Engineer: The target is a GIY-YIG nuclease family protein from an unclassified Leptolyngbya: MEPCLPLNDFLTTKHLAGIYCIHNIKNQRKYVGKACQSIGARMQVHFGLMTKGEHHAKLMQADFCGYGEDAFCYEVLDTLPIRANDTLFEVMEYFWINSLNPEYNTIKNSLLKHRFKERLASVRSKRRSLQKEIETLTQRIQVCTEDITTANQEIEHLSRWLKKRQQIMQP

The starting design is a 65-residue minibinder: DFDFFDRERDELFDEFMSAISRFSSSSSEEALRPLASAFRRLFFFATENGSDDADDYLELFLDLL

Predicted complex (target, then binder):
Amino acid sequence: MEPCLPLNDFLTTKHLAGIYCIHNIKNQRKYVGKACQSIGARMQVHFGLMTKGEHHAKLMQADFCGYGEDAFCYEVLDTLPIRANDTLFEVMEYFWINSLNPEYNTIKNSLLKHRFKERLASVRSKRRSLQKEIETLTQRIQVCTEDITTANQEIEHLSRWLKKRQQIMQP
Amino acid sequence: DFDFFDRERDELFDEFMSAISRFSSSSSEEALRPLASAFRRLFFFATENGSDDADDYLELFLDLL
């Protein structure tokens, strides 16, 4: 049995970021979500909205009204570093949504996978473009380096010529 | 230390591959948390160290799902 916190416990997870699961213990329905800063703060929002009858997850709102708040508890599925990038939070949320198939979540798993694949392709395309730009700049740096070498050789040659001319003129 | 980073990366990668194998063979709920933890640790390590491999780990993880 996984530990399950009362839905109105905002303090135990106040300083934790990660992925959480809200459980209805009467029917085993679930809601999976993420909190980038504070799971406790996110629970406070859920609890407030459901108490007011204003939660966007209509099935969960109806069950909250029908079964009461004591039917609900929550657990932490993953603790994530607060400094982790948004991709890690989104991927881990997707993992748990796909794995648990939570009845209260409204977005289909296949749509979420497609969105991640599109984002990954976009990021890779952007990286490829920047790599090509680096290659171009590297080639230009090489040309400039060769030009400097040529210029230094000419400066050395002219300096030697000027030194010989000064020696002739000072007798 | 360069050797320390290579060893930690290899350990995290091995744990991820082991978790994938266990998840693929059983698909049990008991395999979920180890798989999630192994990916999270490997991906976070890769991104914090600027590794080019982070995107490959992400794609591998998404392909499991």

How does it sit?

Analyst: All structures and outcomes here are computed predictions, unverified by measurement. The binder's second and third helices lay hydrophobic side chains over the target's L88, V91, M92, Y94, F95 and W96. Acidic residues on the third helix meet the target's K117, R124 and R127, while arginines on the second pair with its E75 and D78.

Engineer: Binder D56 forms a salt bridge with target R124. Following D56→N, how does binding compare with the start?

Analyst: It is predicted to be comparable, so the parent sequence stays. N56 hydrogen-bonds to R124, which may be an adequate substitute.

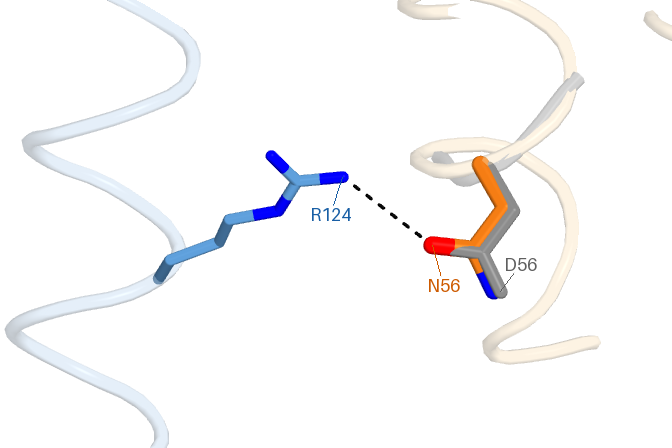
D56→N beside target R124, with the old side chain gray, the new one orange and target residues blue. Throughout, dashed lines are the polar contacts of just the one model drawn; the description keeps to bonds found in a majority of the models.

Engineer: Binder R40 pairs with target D78 and rests on L80. Is my colleague right that R40→A binds more poorly?

Analyst: No, it is predicted to bind more strongly, and becomes the parent sequence. A40 only grazes target L80, L88 and M92. Perhaps a bulky, charged residue beside that hydrophobic patch costs more than its salt bridge returns.

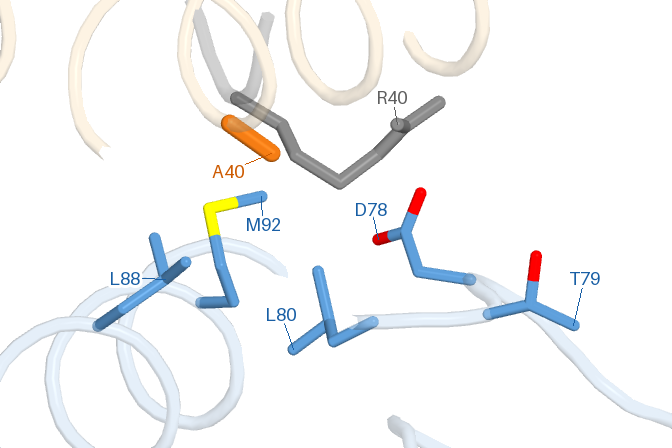
R40→A with target D78, T79, L80, L88 and M92.

Engineer: Binder L32 touches target F95, W96 and S99, T47 brushes N85, and L65 lies against Y94 and F95. What is the impact of L32→Q/T47→D/L65→F?

Analyst: Predicted binding strength is about the same, so none is kept. Q32 adds a hydrogen bond to target S99, D47 remains peripheral, and F65 also reaches N98. Gains and losses could be cancelling.

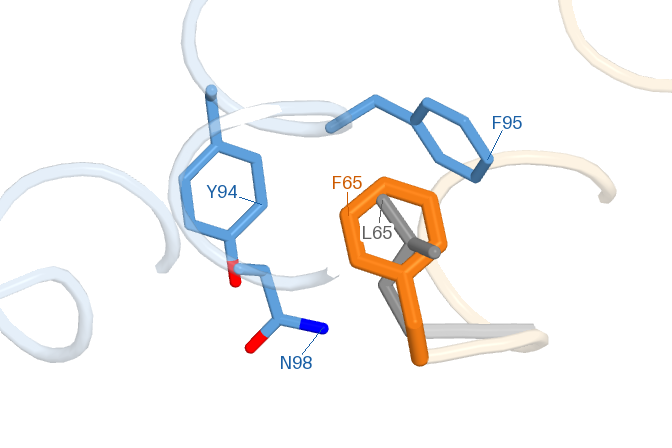
L65→F with target Y94, F95 and N98.

Engineer: Binder L62, on the third helix, nestles against target Y94 and F116. Is L62→Q likely to hurt the interaction?

Analyst: Yes, it is predicted to hurt badly, and L62 stays. The variant has no reliable bound arrangement from which to read contacts. A polar amide probably suits those aromatic rings much less than leucine does.

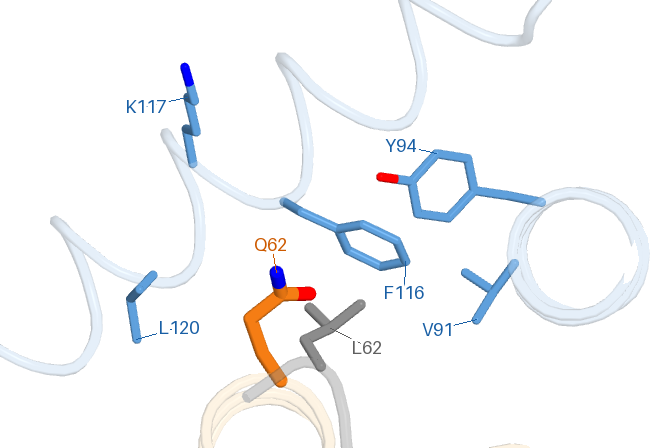
L62→Q with target V91, Y94, F116, K117 and L120.

Engineer: Take binder L32 again, against target F95, W96 and S99. Does L32→Q alone make the binder stickier?

Analyst: No, it is modelled as less sticky, and is set aside. Q32 still meets F95 and W96 but loses S99. In this setting, glutamine may cover the rings less well than leucine, with no hydrogen bond to compensate.

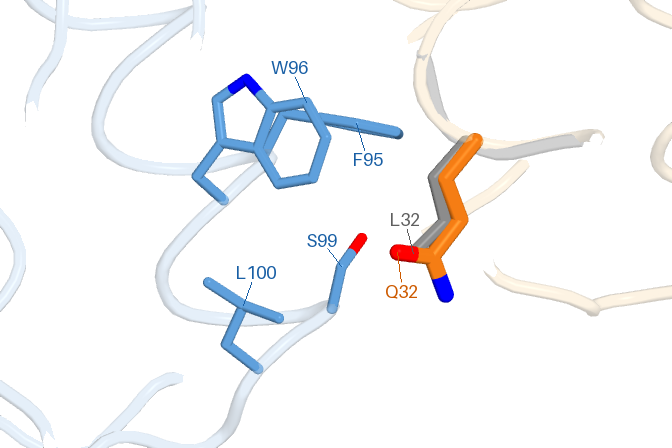
L32→Q with target F95, W96, S99 and L100.

Engineer: L65, at the binder's tail, contacts target Y94 and F95. Is the interaction likely to be reinforced by L65→F alone?

Analyst: No, the prediction leaves it as is, and L65 stays. The ring additionally reaches target N98, but either hydrophobic side chain seems sufficient here.

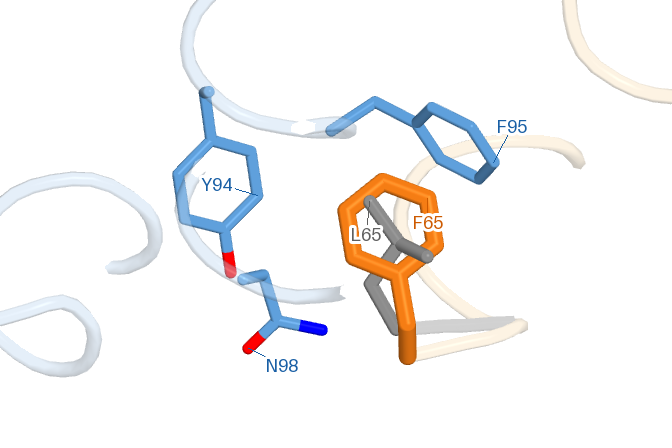
L65→F beside target Y94, F95 and N98.

Engineer: Binder L32 and A36 both lie on target F95 and W96, and F43 touches T87 and L88. Following L32→Q/A36→G/F43→Y, how does the binder compare with the parent sequence?

Analyst: It is predicted to bind better, so all three join A40 in the parent sequence. Q32 hydrogen-bonds to target S99, G36 skims M92 and F95, and Y43 rests on L88. Binder R33 loses its salt bridge to target E75. Since L32→Q alone is unfavorable, glycine may let the helix settle differently, but no single swap can take the credit.

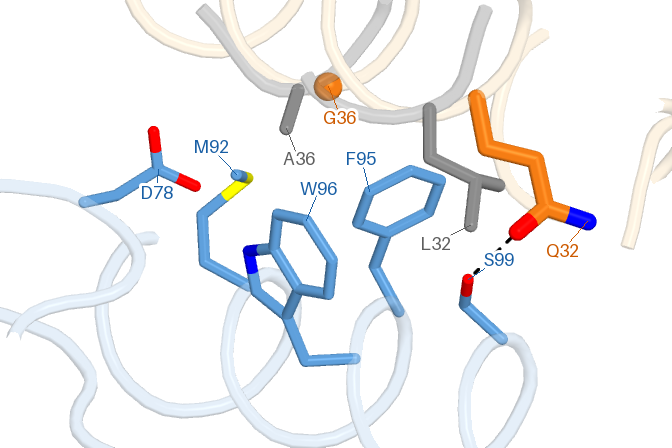
L32→Q/A36→G with target D78, M92, F95, W96 and S99.

Engineer: Binder E29 has no lasting contact with the target. Does E29→R bind more poorly, as my colleague thinks?

Analyst: No, predicted binding is comparable, and E29 stays. R29 gains a salt bridge to target E75, but water may compete too well at this edge for it to matter.

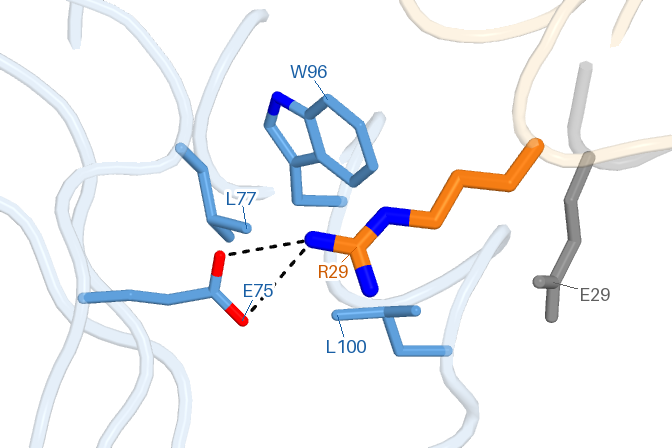
E29→R with target E75, L77, W96 and L100.

Engineer: Binder F44 sits on the target loop at P81, R83 and A84, T47 grazes N85, and L65 meets Y94 and F95. What does F44→H/T47→D/L65→F do to binding strength?

Analyst: It is essentially unaffected in the prediction, so the parent sequence stands. H44 keeps target P81 and A84, D47 stays marginal, and F65 adds N98. Binder R33 regains target E75, while Q32 loses its hydrogen bond to S99. Histidine's flat ring may stand in for phenylalanine.

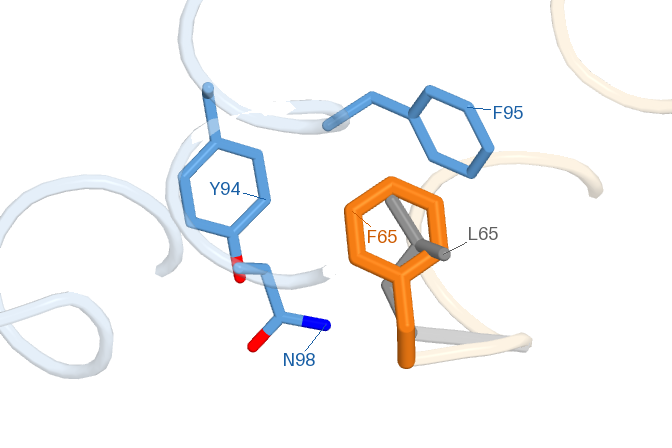
L65→F near target Y94, F95 and N98.

Engineer: Binder D52 forms a salt bridge with target R127. Would D52→P hurt the interaction?

Analyst: No, it is expected to stay the same, and D52 remains. P52 hydrogen-bonds to R127 through the backbone. Proline is often tolerated near the start of a helix, which may apply here.

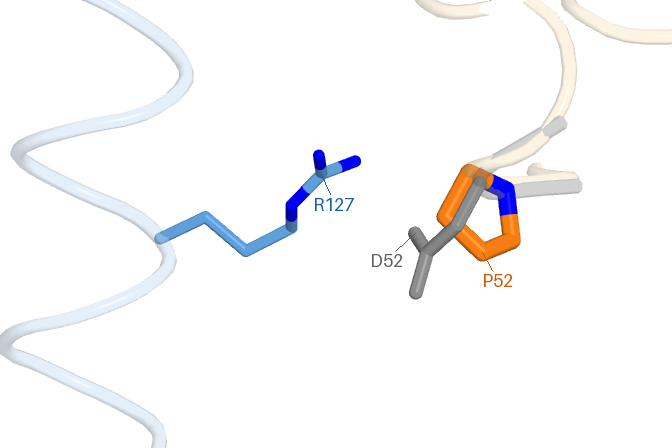
D52→P with target R127.

Engineer: Binder R33 hydrogen-bonds to the backbone of target L77 and leans on W96. Does R33→E make the binder stickier?

Analyst: No, it is predicted to be less sticky, so R33 stays. E33 still touches W96, but loses the hydrogen bond and brings a negative charge near target D78. Both changes probably contribute.

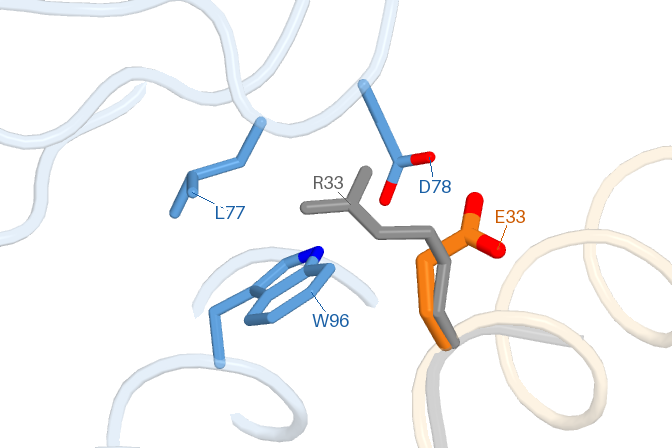
R33→E with target L77, D78 and W96.

Engineer: Binder D63 pairs with target K117. Is D63→N likely to reinforce the interaction?

Analyst: No, computed binding is about level, and the swap is not kept. N63 hydrogen-bonds to K117, so, as at position 56, a neutral polar partner seems enough.

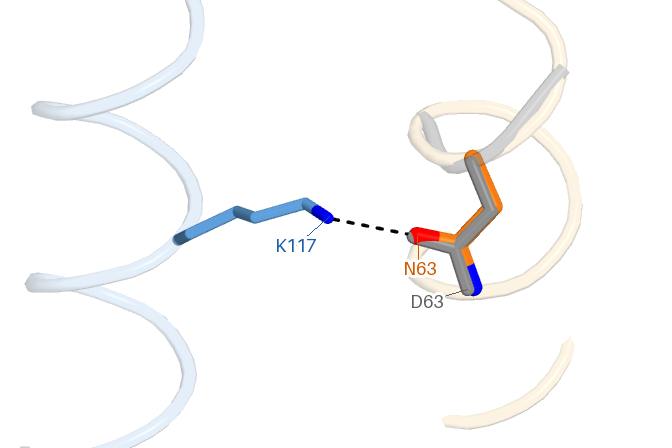
D63→N with target K117.

Engineer: Binder E29 makes no persistent contact, L35 just brushes target F95, and F61 covers V91 and F95. How does E29→A/L35→V/F61→K compare with the parent sequence?

Analyst: It is predicted to bind far worse, and is dropped. A29 touches target W96, V35 has no stable contact, and K61 keeps F95 but loses V91. Replacing a ring with a charge on this hydrophobic surface is the likeliest cause, though the step doesn't isolate it.

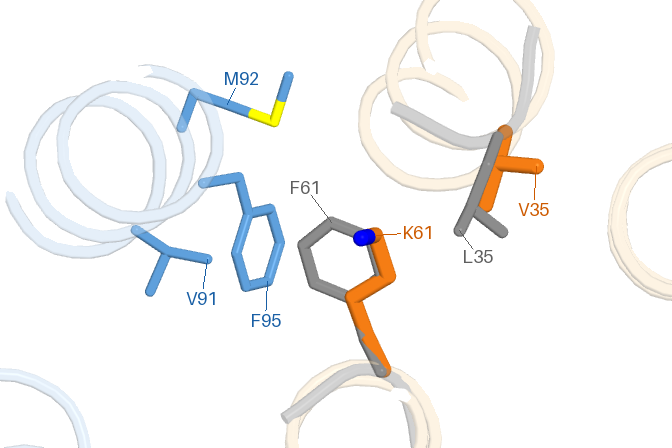
F61→K/L35→V with target V91, M92 and F95.

Engineer: F4, on the binder's first helix, sits away from the target. My colleague expects F4→E to bind more poorly. Do you agree?

Analyst: No, modelled binding is comparable, and F4 stays. E4 doesn't engage the target either, which probably explains the indifference.

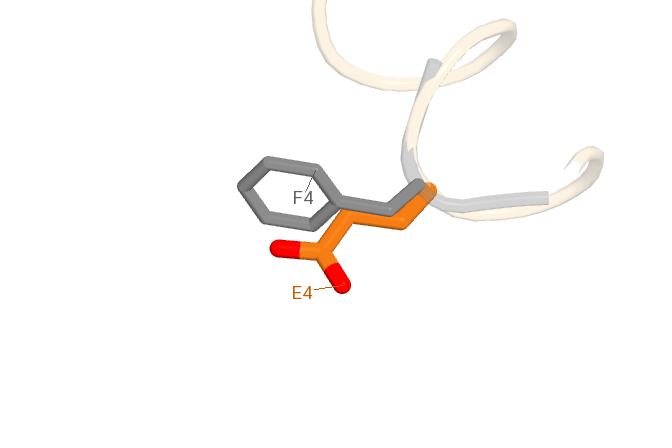
F4→E, with no target residue close enough to draw.

Engineer: Binder Y43 rests on target L88. What is the impact of Y43→N?

Analyst: Predicted binding strength decreases, so Y43 stays. N43 still touches L88, but a small amide probably covers it less well than an aromatic ring. Binder Q32 also loses its hydrogen bond to target S99 while R33 regains E75, though that same exchange accompanies an earlier neutral step.

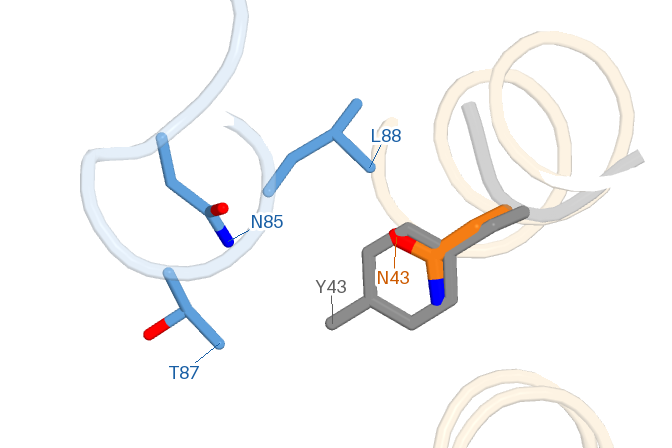
Y43→N with target N85, T87 and L88.

Engineer: Binder Y43 meets target L88, F44 touches P81, R83 and A84, and D63 pairs with K117. Is Y43→F/F44→L/D63→N likely to hurt?

Analyst: Yes, the predicted loss is large, and none is kept. F43 touches target T87 and L88, L44 trades R83 for L88, and N63 hydrogen-bonds to K117. Binder F39 loses its contact with L88. Since D63→N alone is neutral, suspicion falls on the other swaps. The target loop may prefer a flat ring at binder position 44, but that cannot be separated from losing the tyrosine hydroxyl.

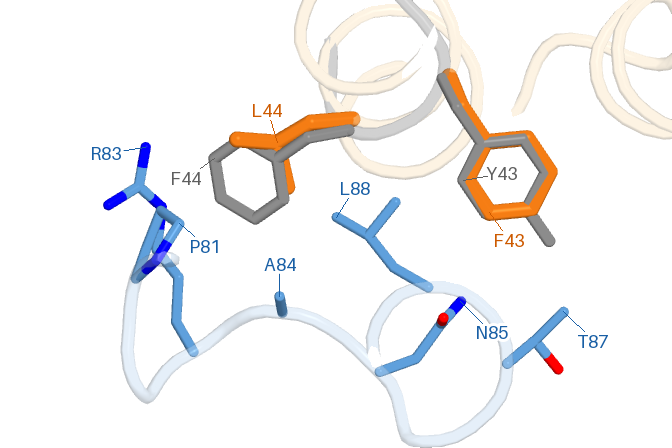
F44→L/Y43→F with target P81, R83, A84, N85, T87 and L88.

Engineer: Binder F39 sits among target L88, V91 and M92, T47 skims N85, and E48 pairs with R83. Does F39→A/T47→I/E48→R make the binder stickier?

Analyst: No, it is predicted to be far less sticky, and is discarded. Its placement is too uncertain to describe contacts. Removing F39 probably hollows out the hydrophobic center, and R48 may repel target R83, but their shares are unknown.

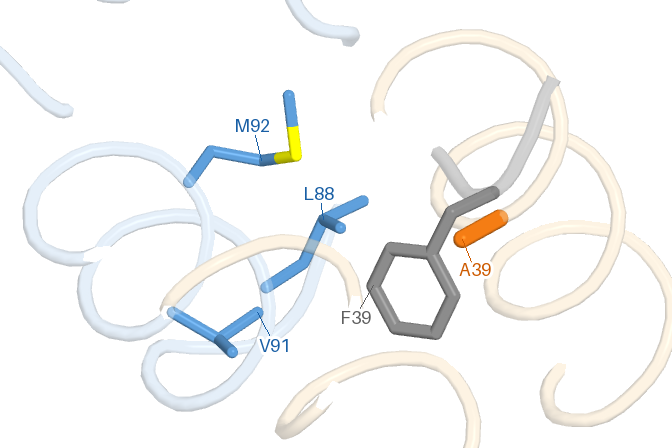
F39→A, laid onto the earlier design's pose, with target L88, V91 and M92.

Engineer: Binder D55 touches target L120, makes a backbone hydrogen bond with R124 and pairs with R127. Is the interaction likely to be reinforced by D55→I?

Analyst: No, it is predicted to stay much as it is, and D55 remains. I55 lies against target V123, R124 and R127, so nonpolar contact may offset the lost polar bonds.

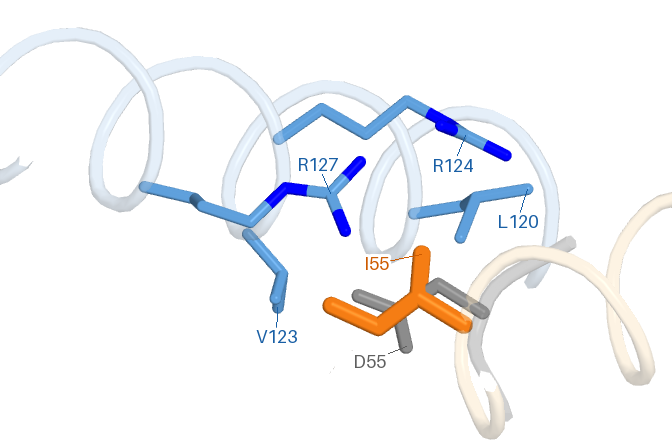
D55→I with target L120, V123, R124 and R127.

Engineer: Which design comes out best overall?

Analyst: The one carrying L32→Q/A36→G/R40→A/F43→Y, which is predicted to bind far better than the start, with a confidently modelled interface: DFDFFDRERDELFDEFMSAISRFSSSSSEEAQRPLGSAFARLYFFATENGSDDADDYLELFLDLL

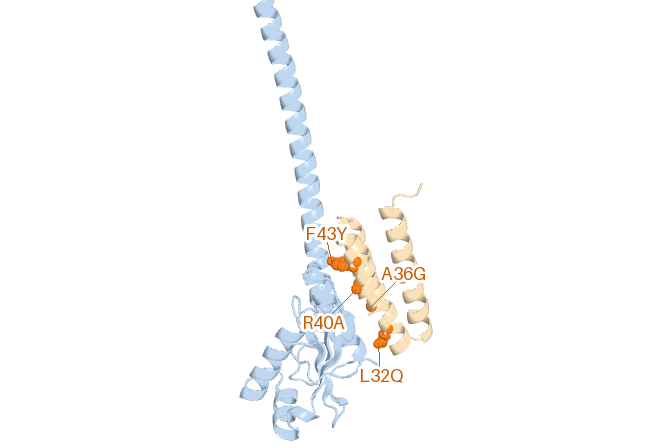
The whole final complex, with the target pale blue, the binder pale orange and side chains that differ from the start as orange spheres.

Engineer: So what does this target want from a binder?

Analyst: The predictions favor hydrophobic cover for the target's helical face from L88 to F95, supplied by binder F39, L58, F61, L62 and L65. The case is clearest for L62, against target Y94 and F116. The evidence for F39 and F61 comes from combined swaps, and position 65 takes leucine or phenylalanine.

Along the binder's second helix, they favor arginine at 33, alanine over arginine at 40, an aromatic residue at 43 and probably a ring at 44. Q32 and G36 are supported as a package with Y43.

Around the rim, binder positions 52, 55, 56 and 63 face basic target residues, yet each can individually give up its charge with little predicted effect. An extra salt bridge from position 29 likewise brings no predicted gain. What the predictions advise against is putting polar, charged or much smaller side chains in place of the central hydrophobic ones, or placing an acid at 33 near target D78.